Nanobody substitutions against a DUF952 domain-containing protein

The target is a DUF952 domain-containing protein with this sequence: MALIFHLTYKDAWEAAKPTGEYAAPSLVEEGFIHCSKDIPQLLKVSARLYPGDANLLVLDVDLDKLNSPIKEEPSRSGEIYPHIYGMLNADAVVRERVLKVDADGQHFLEV

The starting nanobody, numbered sequentially along its chain, is: EVQLVESGGGLVQAGGSLRLSCVASGIILGGNLMAWYRQPPGNERDWVATINDGGTYYADSVKGRFTVSRDNAKNTLYLQMNSLEPEDTATYYCWDPFYEIWGQGTLVTVSS

Predicted structure:
């Protein structure tokens, strides 16, 4: 299965999951949900935007189950990121992982 | 300037009812989704209820006892809590995912 990854707050996902769909604030503000192509790309985002934040969750999104279209678009740095143009249907999320914080404040995922 | 203010908490006997309010100021309550959370003393914050355009959704522990609603004209989210139990004792927070902000909370204490 082809996966992309979405970084969210635990509380945001918990509130949205029972409804069957999820919208990050960026969907209203920018027109799409930010995702990462792989975990290394996601960890760059987490370190840049959420340094040391222990309240984060990584959602594994199965592209085969996703109802909304994807566009691959450059960030400010020129690196290409997948963007979901619409709601993320909850049944496209096949895994939820807590993004851990080590003693130095760096984010990591347990294998 | 941008604030969510919860109110309506207090001390109530088991079996009693309370109605919580969350008033937004400095913004219009935006987005499709609003939620209530609670934090029991010494514990993590737990999801309680969600309202969006599709309906209302509840944690199993409060289903049938709590009702979430909103009044867009008053920029206010409500939580009606009936048949309160001591396990409902917590600080209750409203949350706006669009602005990613929390209120200061309102304490509900349910005595037996």
């Amino acid at each position: 299965m082809a996966l992309i990854f979405h970084l969210t707050y635990k509380d945001a996902w918990e509130a949205a999951k029972p409804t069957g769909e999820y919208a990050a604030p960026s969907l209203v503000e920018e027109g799409f949900i930010h995702c990462s192509k792989d975990i290394p790309q996601l960890l760059k985002v987490s370190a840049r935007l959420y340094p040391g934040d222990a309240n984060l969750l990584v959602l594994d999104v199965d592209l085969d189950k996703l109802n909304s279209p994807i566009k691959e678009e450059p960030s400010r740095s020129g690196e290409i990121y997948p963007h979901i143009y619409g709601m993320l249907n909850a049944d496209a999320v096949v895994r939820e992982r807590v993004l851990k914080v080590d003693a130095d404040g760096q984010h990591f995922l347990e294998v | 300037e941008v604030q969510l203010v919860e109110s309506g908490g207090g001390l109530v006997q088991a079996g009693g009812s309370l109605r919580l309010s969350c008033v937004a100021s400095g913004i219009i309550l935006g987005g499709n989704l609003m939620a209530w959370y609670r934090q029991p003393p010494g514990n993590e914050r737990d999801w309680v209820a969600t309202i969006n355009d599709g309906g209302t959704y509840y944690a199993d522990s409060v289903k049938g006892r709590f009702t979430v609603s909103r009044d867009n004209a008053k920029n206010t989210l409500y939580l009606q809590m009936n048949s309160l139990e001591p396990e409902d004792t917590a600080t209750y927070y409203c949350w706006d995912p669009f602005y990613e902000i929390w209120g200061q909370g309102t304490l509900v204490t349910v005595s037996s």

All structures and binding changes here come from computation, and none has been measured at the bench.

The first mutant, Leu33Trp + Thr50Ile + Pro97Met, has weaker predicted binding than the starting design. Originally, Leu33 in CDR1 rests against target Ala15 and Ala16, Thr50 in CDR2 hydrogen-bonds to the Ala15 backbone, and Pro97 in CDR3 grazes target Pro25. The mutant cannot be placed reliably on the target. Isoleucine lacks threonine's hydroxyl and the other replacements add bulk, but their effects cannot be separated. The starting design remains the current lead.

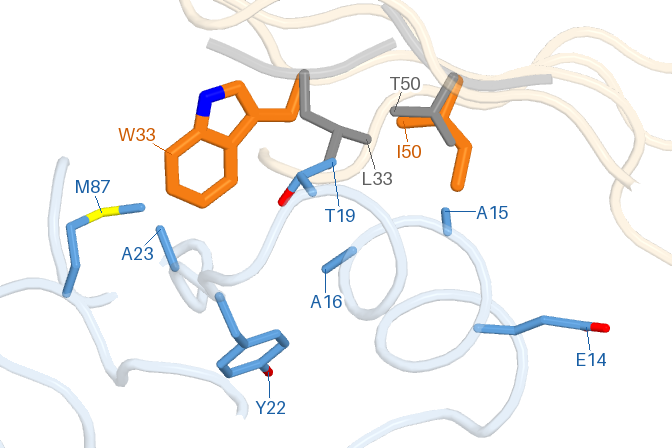
Leu33Trp and Thr50Ile are overlaid on the earlier pose near target Ala15, Ala16 and Thr19, with old side chains gray, new ones orange and target residues blue. In every panel, a dashed line is a polar contact in that particular model; the discussion ignores those that don't recur across predictions.

Tyr57Met, in CDR2, also weakens predicted binding and is dropped. The tyrosine lies against target Pro18 and Thr19, and with methionine the pose becomes uncertain. Aromatic rings stack well on proline, so a flexible chain is probably a poor substitute for that flat face.

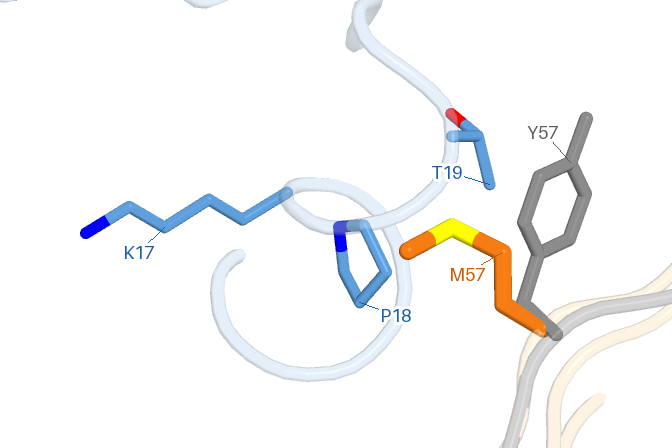
Tyr57Met is overlaid on the earlier pose beside target Pro18 and Thr19.

With Trp95His + Glu100Tyr, both in CDR3, predicted binding is much stronger, and this mutant becomes the current lead. Trp95 sat against target Ala12, whereas histidine only brushes Asp11 and Ala12. Tyr100 keeps the glutamate's contact with target Tyr9, offering a ring and removing a negative charge near target Asp11. Elsewhere, binder Tyr37 gains a hydrogen bond to Glu14, Pro97 settles against Ala12 and Ala15, and Phe98 loses contact with Glu29. Either substitution could be driving this adjustment.

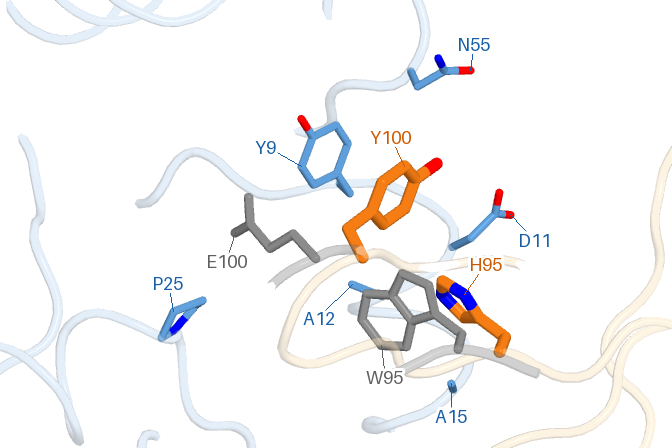
Trp95His and Glu100Tyr are shown with target Tyr9, Asp11 and Ala12.

Pro97Leu makes predicted binding much weaker and is discarded. The proline fits against target Ala12 and Ala15, and leucine leaves no dependable pose. These small helical residues let the binder approach closely, so leucine may be too large, or CDR3 may need proline's backbone constraint.

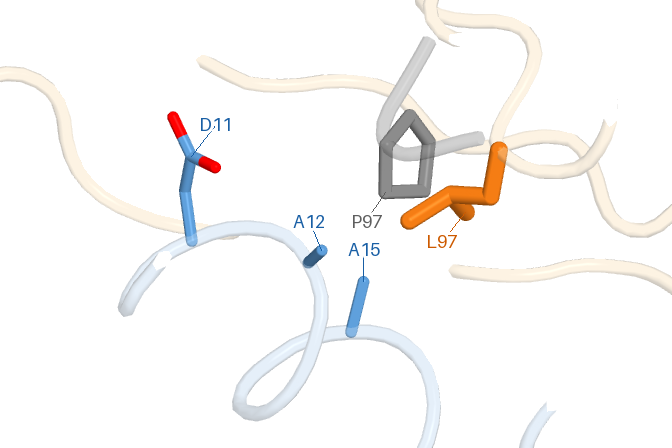
Pro97Leu is shown with target Asp11, Ala12 and Ala15.

One position along, Phe98Leu gives stronger predicted binding and is carried forward. Phenylalanine contacts target Ala24, Pro25 and Val28, while leucine gives up Val28 and picks up Ala23. The branched aliphatic side chain seems to suit this small nonpolar patch better than a rigid ring.

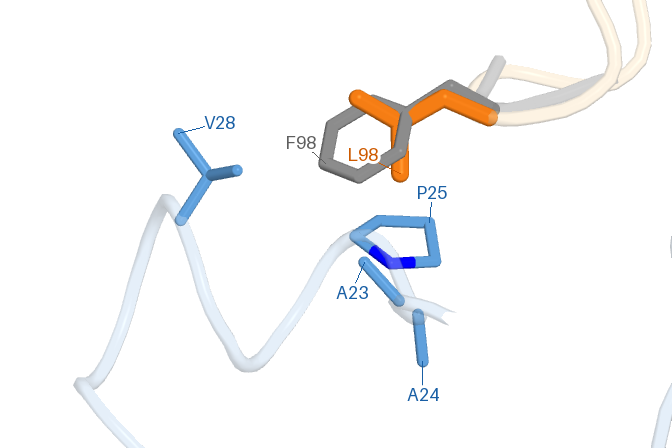
Phe98Leu is shown with target Ala23, Ala24, Pro25 and Val28.

Gly54Lys, in CDR2, strengthens predicted binding and joins the current lead. Glycine makes no lasting contact, but lysine reaches Glu21 in a target loop and forms a salt bridge. That added charge pair is the likely source of the gain.

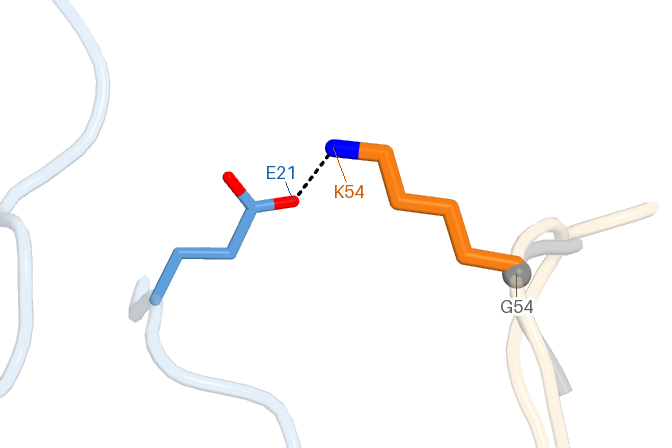
Gly54Lys is shown with target Glu21.

Tyr99Phe leaves predicted binding essentially unchanged, so the current lead keeps its tyrosine. Both rings at this CDR3 position lie against target Pro25, suggesting that the hydroxyl contributes little.

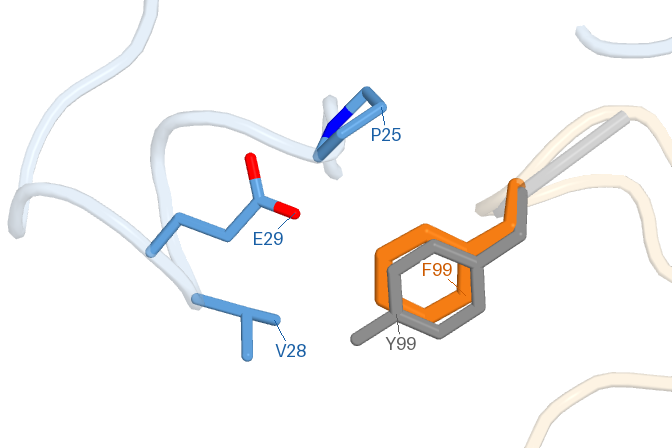
Tyr99Phe is shown with target Pro25, Val28 and Glu29.

For Tyr99His, predicted binding is weaker, and tyrosine again stays. Histidine fails to maintain the contact with target Pro25. Its ring is smaller and more polar than those of tyrosine and phenylalanine, and presumably covers the proline less well.

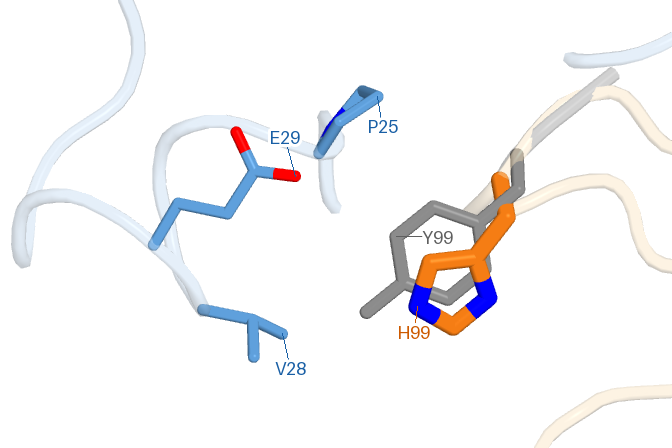
Tyr99His is shown with target Pro25, Val28 and Glu29.

Leu33Met makes no appreciable difference to predicted binding and is not kept. In the current lead, leucine touches target Ala16, and methionine preserves this while extending to Thr19. Either medium-sized hydrophobic residue appears adequate, and the extra contact brings no evident benefit.

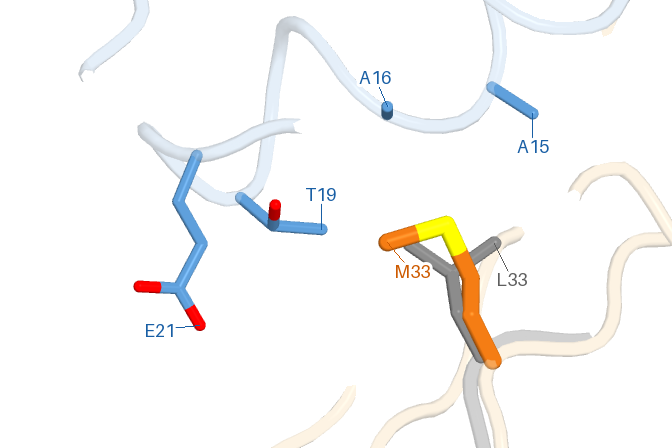
Leu33Met is shown with target Ala15, Ala16, Thr19 and Glu21.

Asn52Met + Tyr100Ser is predicted to bind much more weakly and is set aside. In CDR2, methionine turns the asparagine's glancing contact with target Thr19 into a fuller one, but serine hardly reaches target Tyr9, which Tyr100 leaned against. Losing that aromatic contact is a plausible cause, though the methionine may contribute.

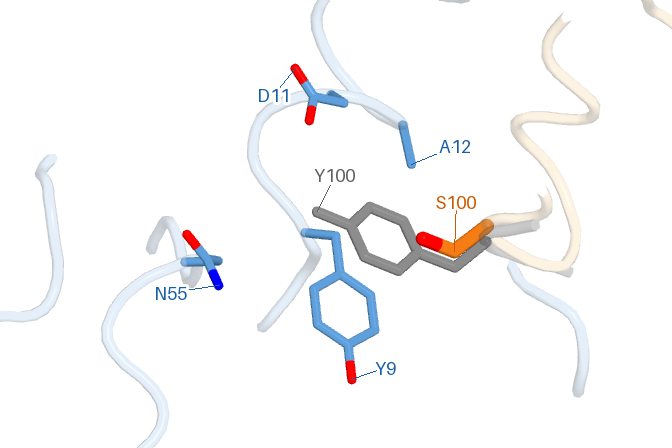
Tyr100Ser is shown with target Tyr9, Asp11 and Ala12.

Tyr99Ser + Tyr100Glu likewise gives far weaker predicted binding and is dropped. Serine loses the ring's contact with target Pro25. Glutamate still meets Tyr9 but puts a negative charge close to target Asp11, and binder Tyr37 loses a hydrogen bond that it makes to the Ala15 backbone in the current lead. Lost packing and charge repulsion could both be involved.

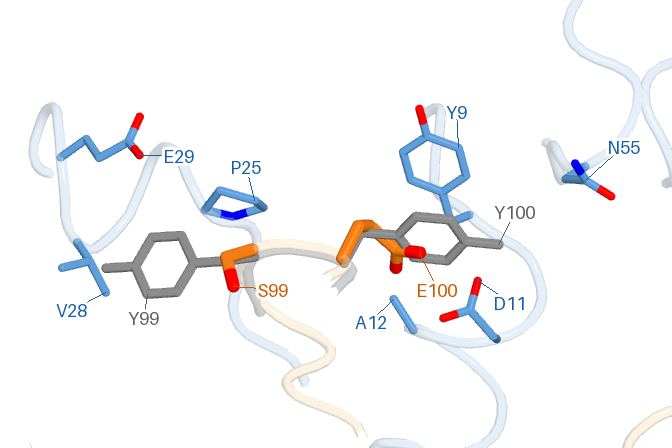
Tyr99Ser and Tyr100Glu are shown with target Tyr9, Asp11 and Pro25.

With Lys54Arg, predicted binding holds level, and lysine is retained. Arginine makes the same salt bridge to target Glu21, so what seems to matter is a positive charge on a long side chain.

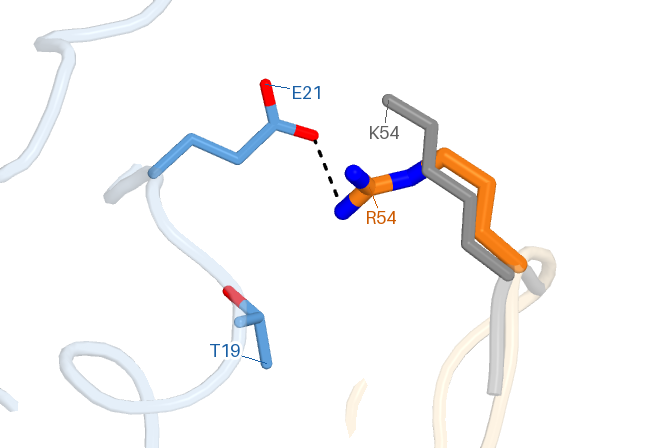
Lys54Arg is shown with target Thr19 and Glu21.

Tyr100Asp sharply weakens predicted binding and is not adopted. Aspartate still contacts target Tyr9, and binder His95 sits more firmly against Asp11, but the Tyr37 hydrogen bond to the Ala15 backbone disappears. This single substitution shows that position 100 matters on its own. Taken with the serine and glutamate mutants, it suggests that merely touching Tyr9 is insufficient, and that a large neutral ring suits this spot beside an acidic residue.

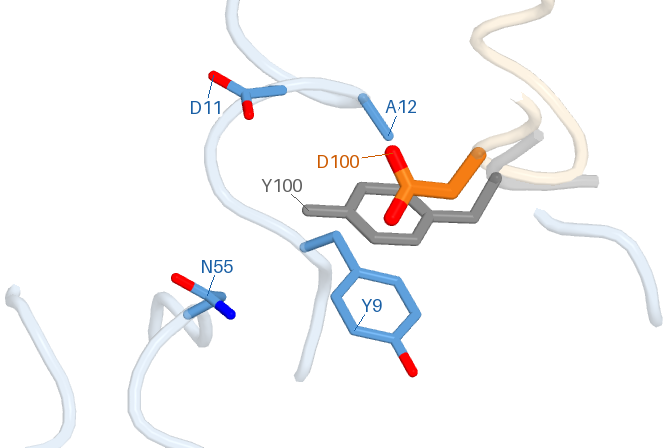
Tyr100Asp is shown with target Tyr9, Asp11 and Ala12.

Predicted binding for Thr50Val + Lys54Gly + Tyr57Leu is far weaker, and the current lead stands. These substitutions remove the hydroxyl available to the target's Ala15 backbone, the charge paired with Glu21 and the ring over Pro18 and Thr19. No trustworthy pose remains, and with three CDR2 contacts altered together, none can be singled out.

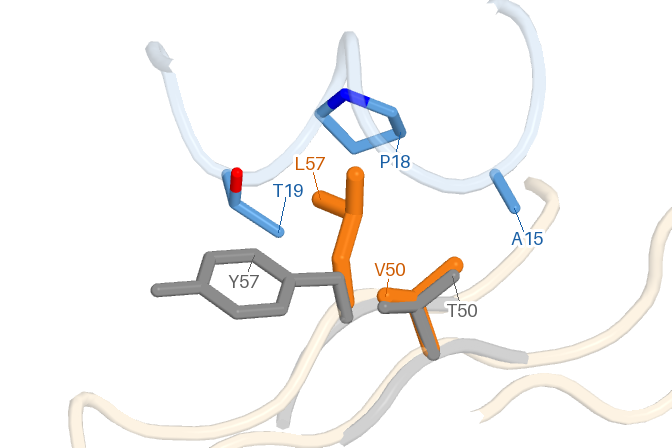
Thr50Val and Tyr57Leu are overlaid on the earlier pose with target Ala15, Pro18 and Thr19.

Ala35Tyr, in CDR1, is also much weaker in predicted binding and is discarded. Alanine just grazes target Ala15, and the mutant has no well-defined pose. That light contact probably reflects a tight space against the target helix, with no room for a tyrosine.

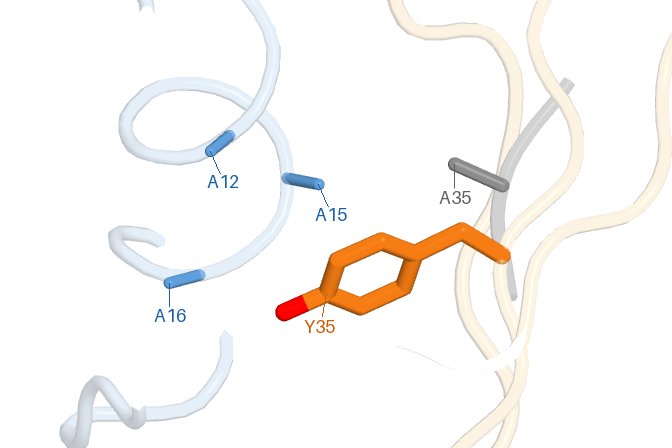
Ala35Tyr is shown with target Ala12, Ala15 and Ala16.

His95Tyr leaves predicted binding about where it was, so histidine stays. Tyrosine makes fuller contact with target Asp11 and Ala12 and hydrogen-bonds to the Ala12 backbone. Binder Tyr37 gains packing against Glu14, and Tyr100 against Ala12 and Pro25, while the Tyr37 bond to the Ala15 backbone is lost. The changes may offset one another, but the contacts alone do not explain the lack of a gain.

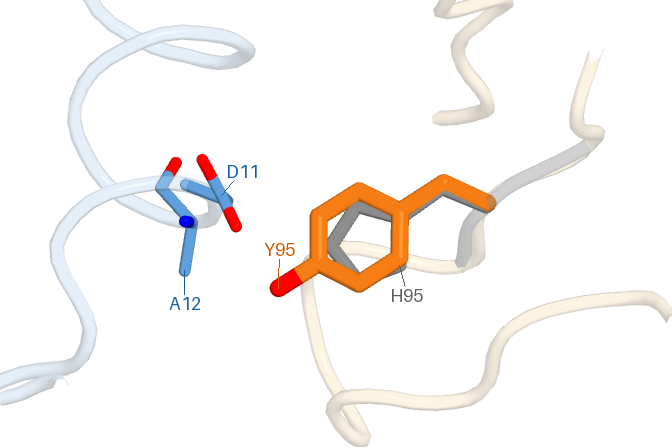
His95Tyr is shown with target Asp11 and Ala12.

Asn52Phe + Leu98Val produces much weaker predicted binding and is dropped. Phenylalanine contacts target Thr19 more fully than asparagine did. Valine, shorter than leucine, only skims Ala23, Ala24, Pro25 and Val28, and neighboring binder Tyr99 comes away from Pro25. A loosened CDR3 is a reasonable explanation, although both mutants with a hydrophobic residue at 52 fare badly, so that substitution could share the blame.

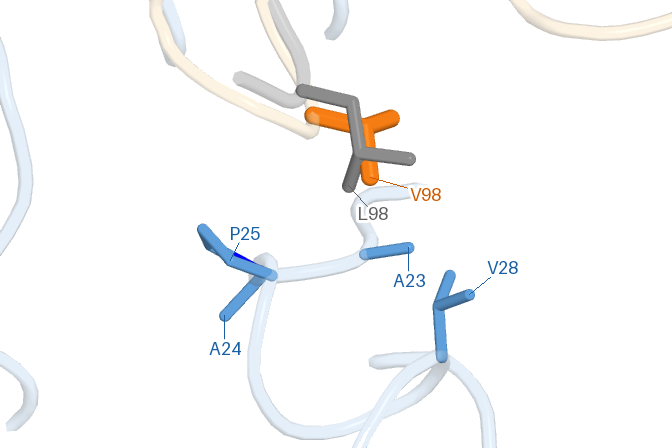
Leu98Val is shown with target Ala23, Ala24, Pro25 and Val28.

Gly30Ser + Asp53Ser + His95Leu has stronger predicted binding and becomes the current lead. Neither position 30 in CDR1 nor position 53 in CDR2 has a persistent target contact before or after, while Leu95 rests against target Asp11, which histidine only brushed. Leucine may fit better there, and removing Asp53 may help against an acidic surface, but no mutant separates these possibilities.

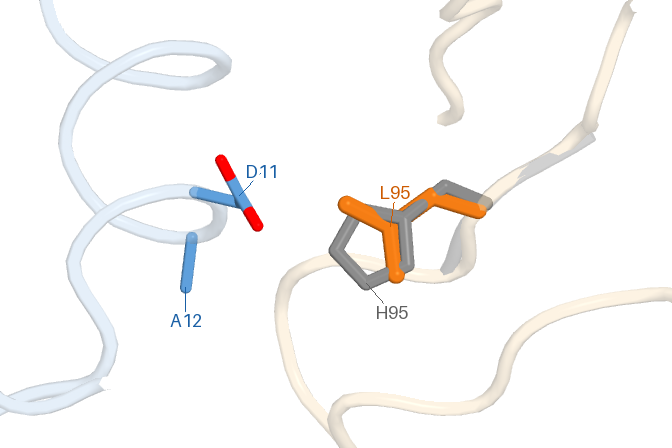
His95Leu is shown with target Asp11 and Ala12.

The best design overall carries Gly30Ser + Asp53Ser + Gly54Lys + Trp95Leu + Phe98Leu + Glu100Tyr. Its modelled interface is confident, and its predicted binding is much stronger than that of the starting nanobody.

Its sequence is: EVQLVESGGGLVQAGGSLRLSCVASGIILSGNLMAWYRQPPGNERDWVATINSKGTYYADSVKGRFTVSRDNAKNTLYLQMNSLEPEDTATYYCLDPLYYIWGQGTLVTVSS

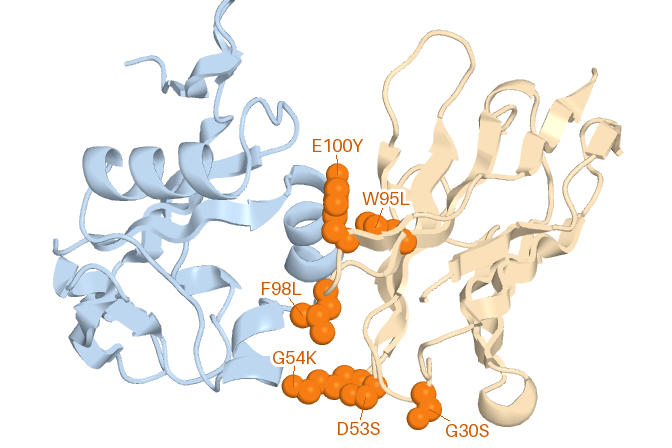
The final complex is shown with the target pale blue, the binder pale orange and the side chains that differ from the start as orange spheres.

The predictions favor a binder that fits closely along the target's helical surface from Asp11 to Thr19. Binder Tyr37 hydrogen-bonds to Glu14 and to the backbones of Asp11 and Ala15, Trp47 covers Glu14, Ala15 and Pro18, and Trp102 meets Asp11, although these framework positions are never varied. Facing the target's alanines, the predictions favor compact Ala35 and Pro97, with leucine or methionine at 33. Thr50 supplies a hydrogen bond to the Ala15 backbone and seems worth keeping, though it is only replaced alongside other residues. Position 95 accommodates histidine, tyrosine or leucine, with leucine in the best design.

Around that center, the predictions favor tyrosine at 57 against target Pro18, tyrosine at 100 against Tyr9, tyrosine or phenylalanine at 99 against Pro25, leucine at 98 over Ala23 to Pro25, and lysine or arginine at 54 to pair with Glu21. They argue against extra bulk at 35 or 97, against trading the rings at 57, 99 and 100 for flexible or smaller polar side chains, and against an acidic residue at 100, close to the target's Asp11.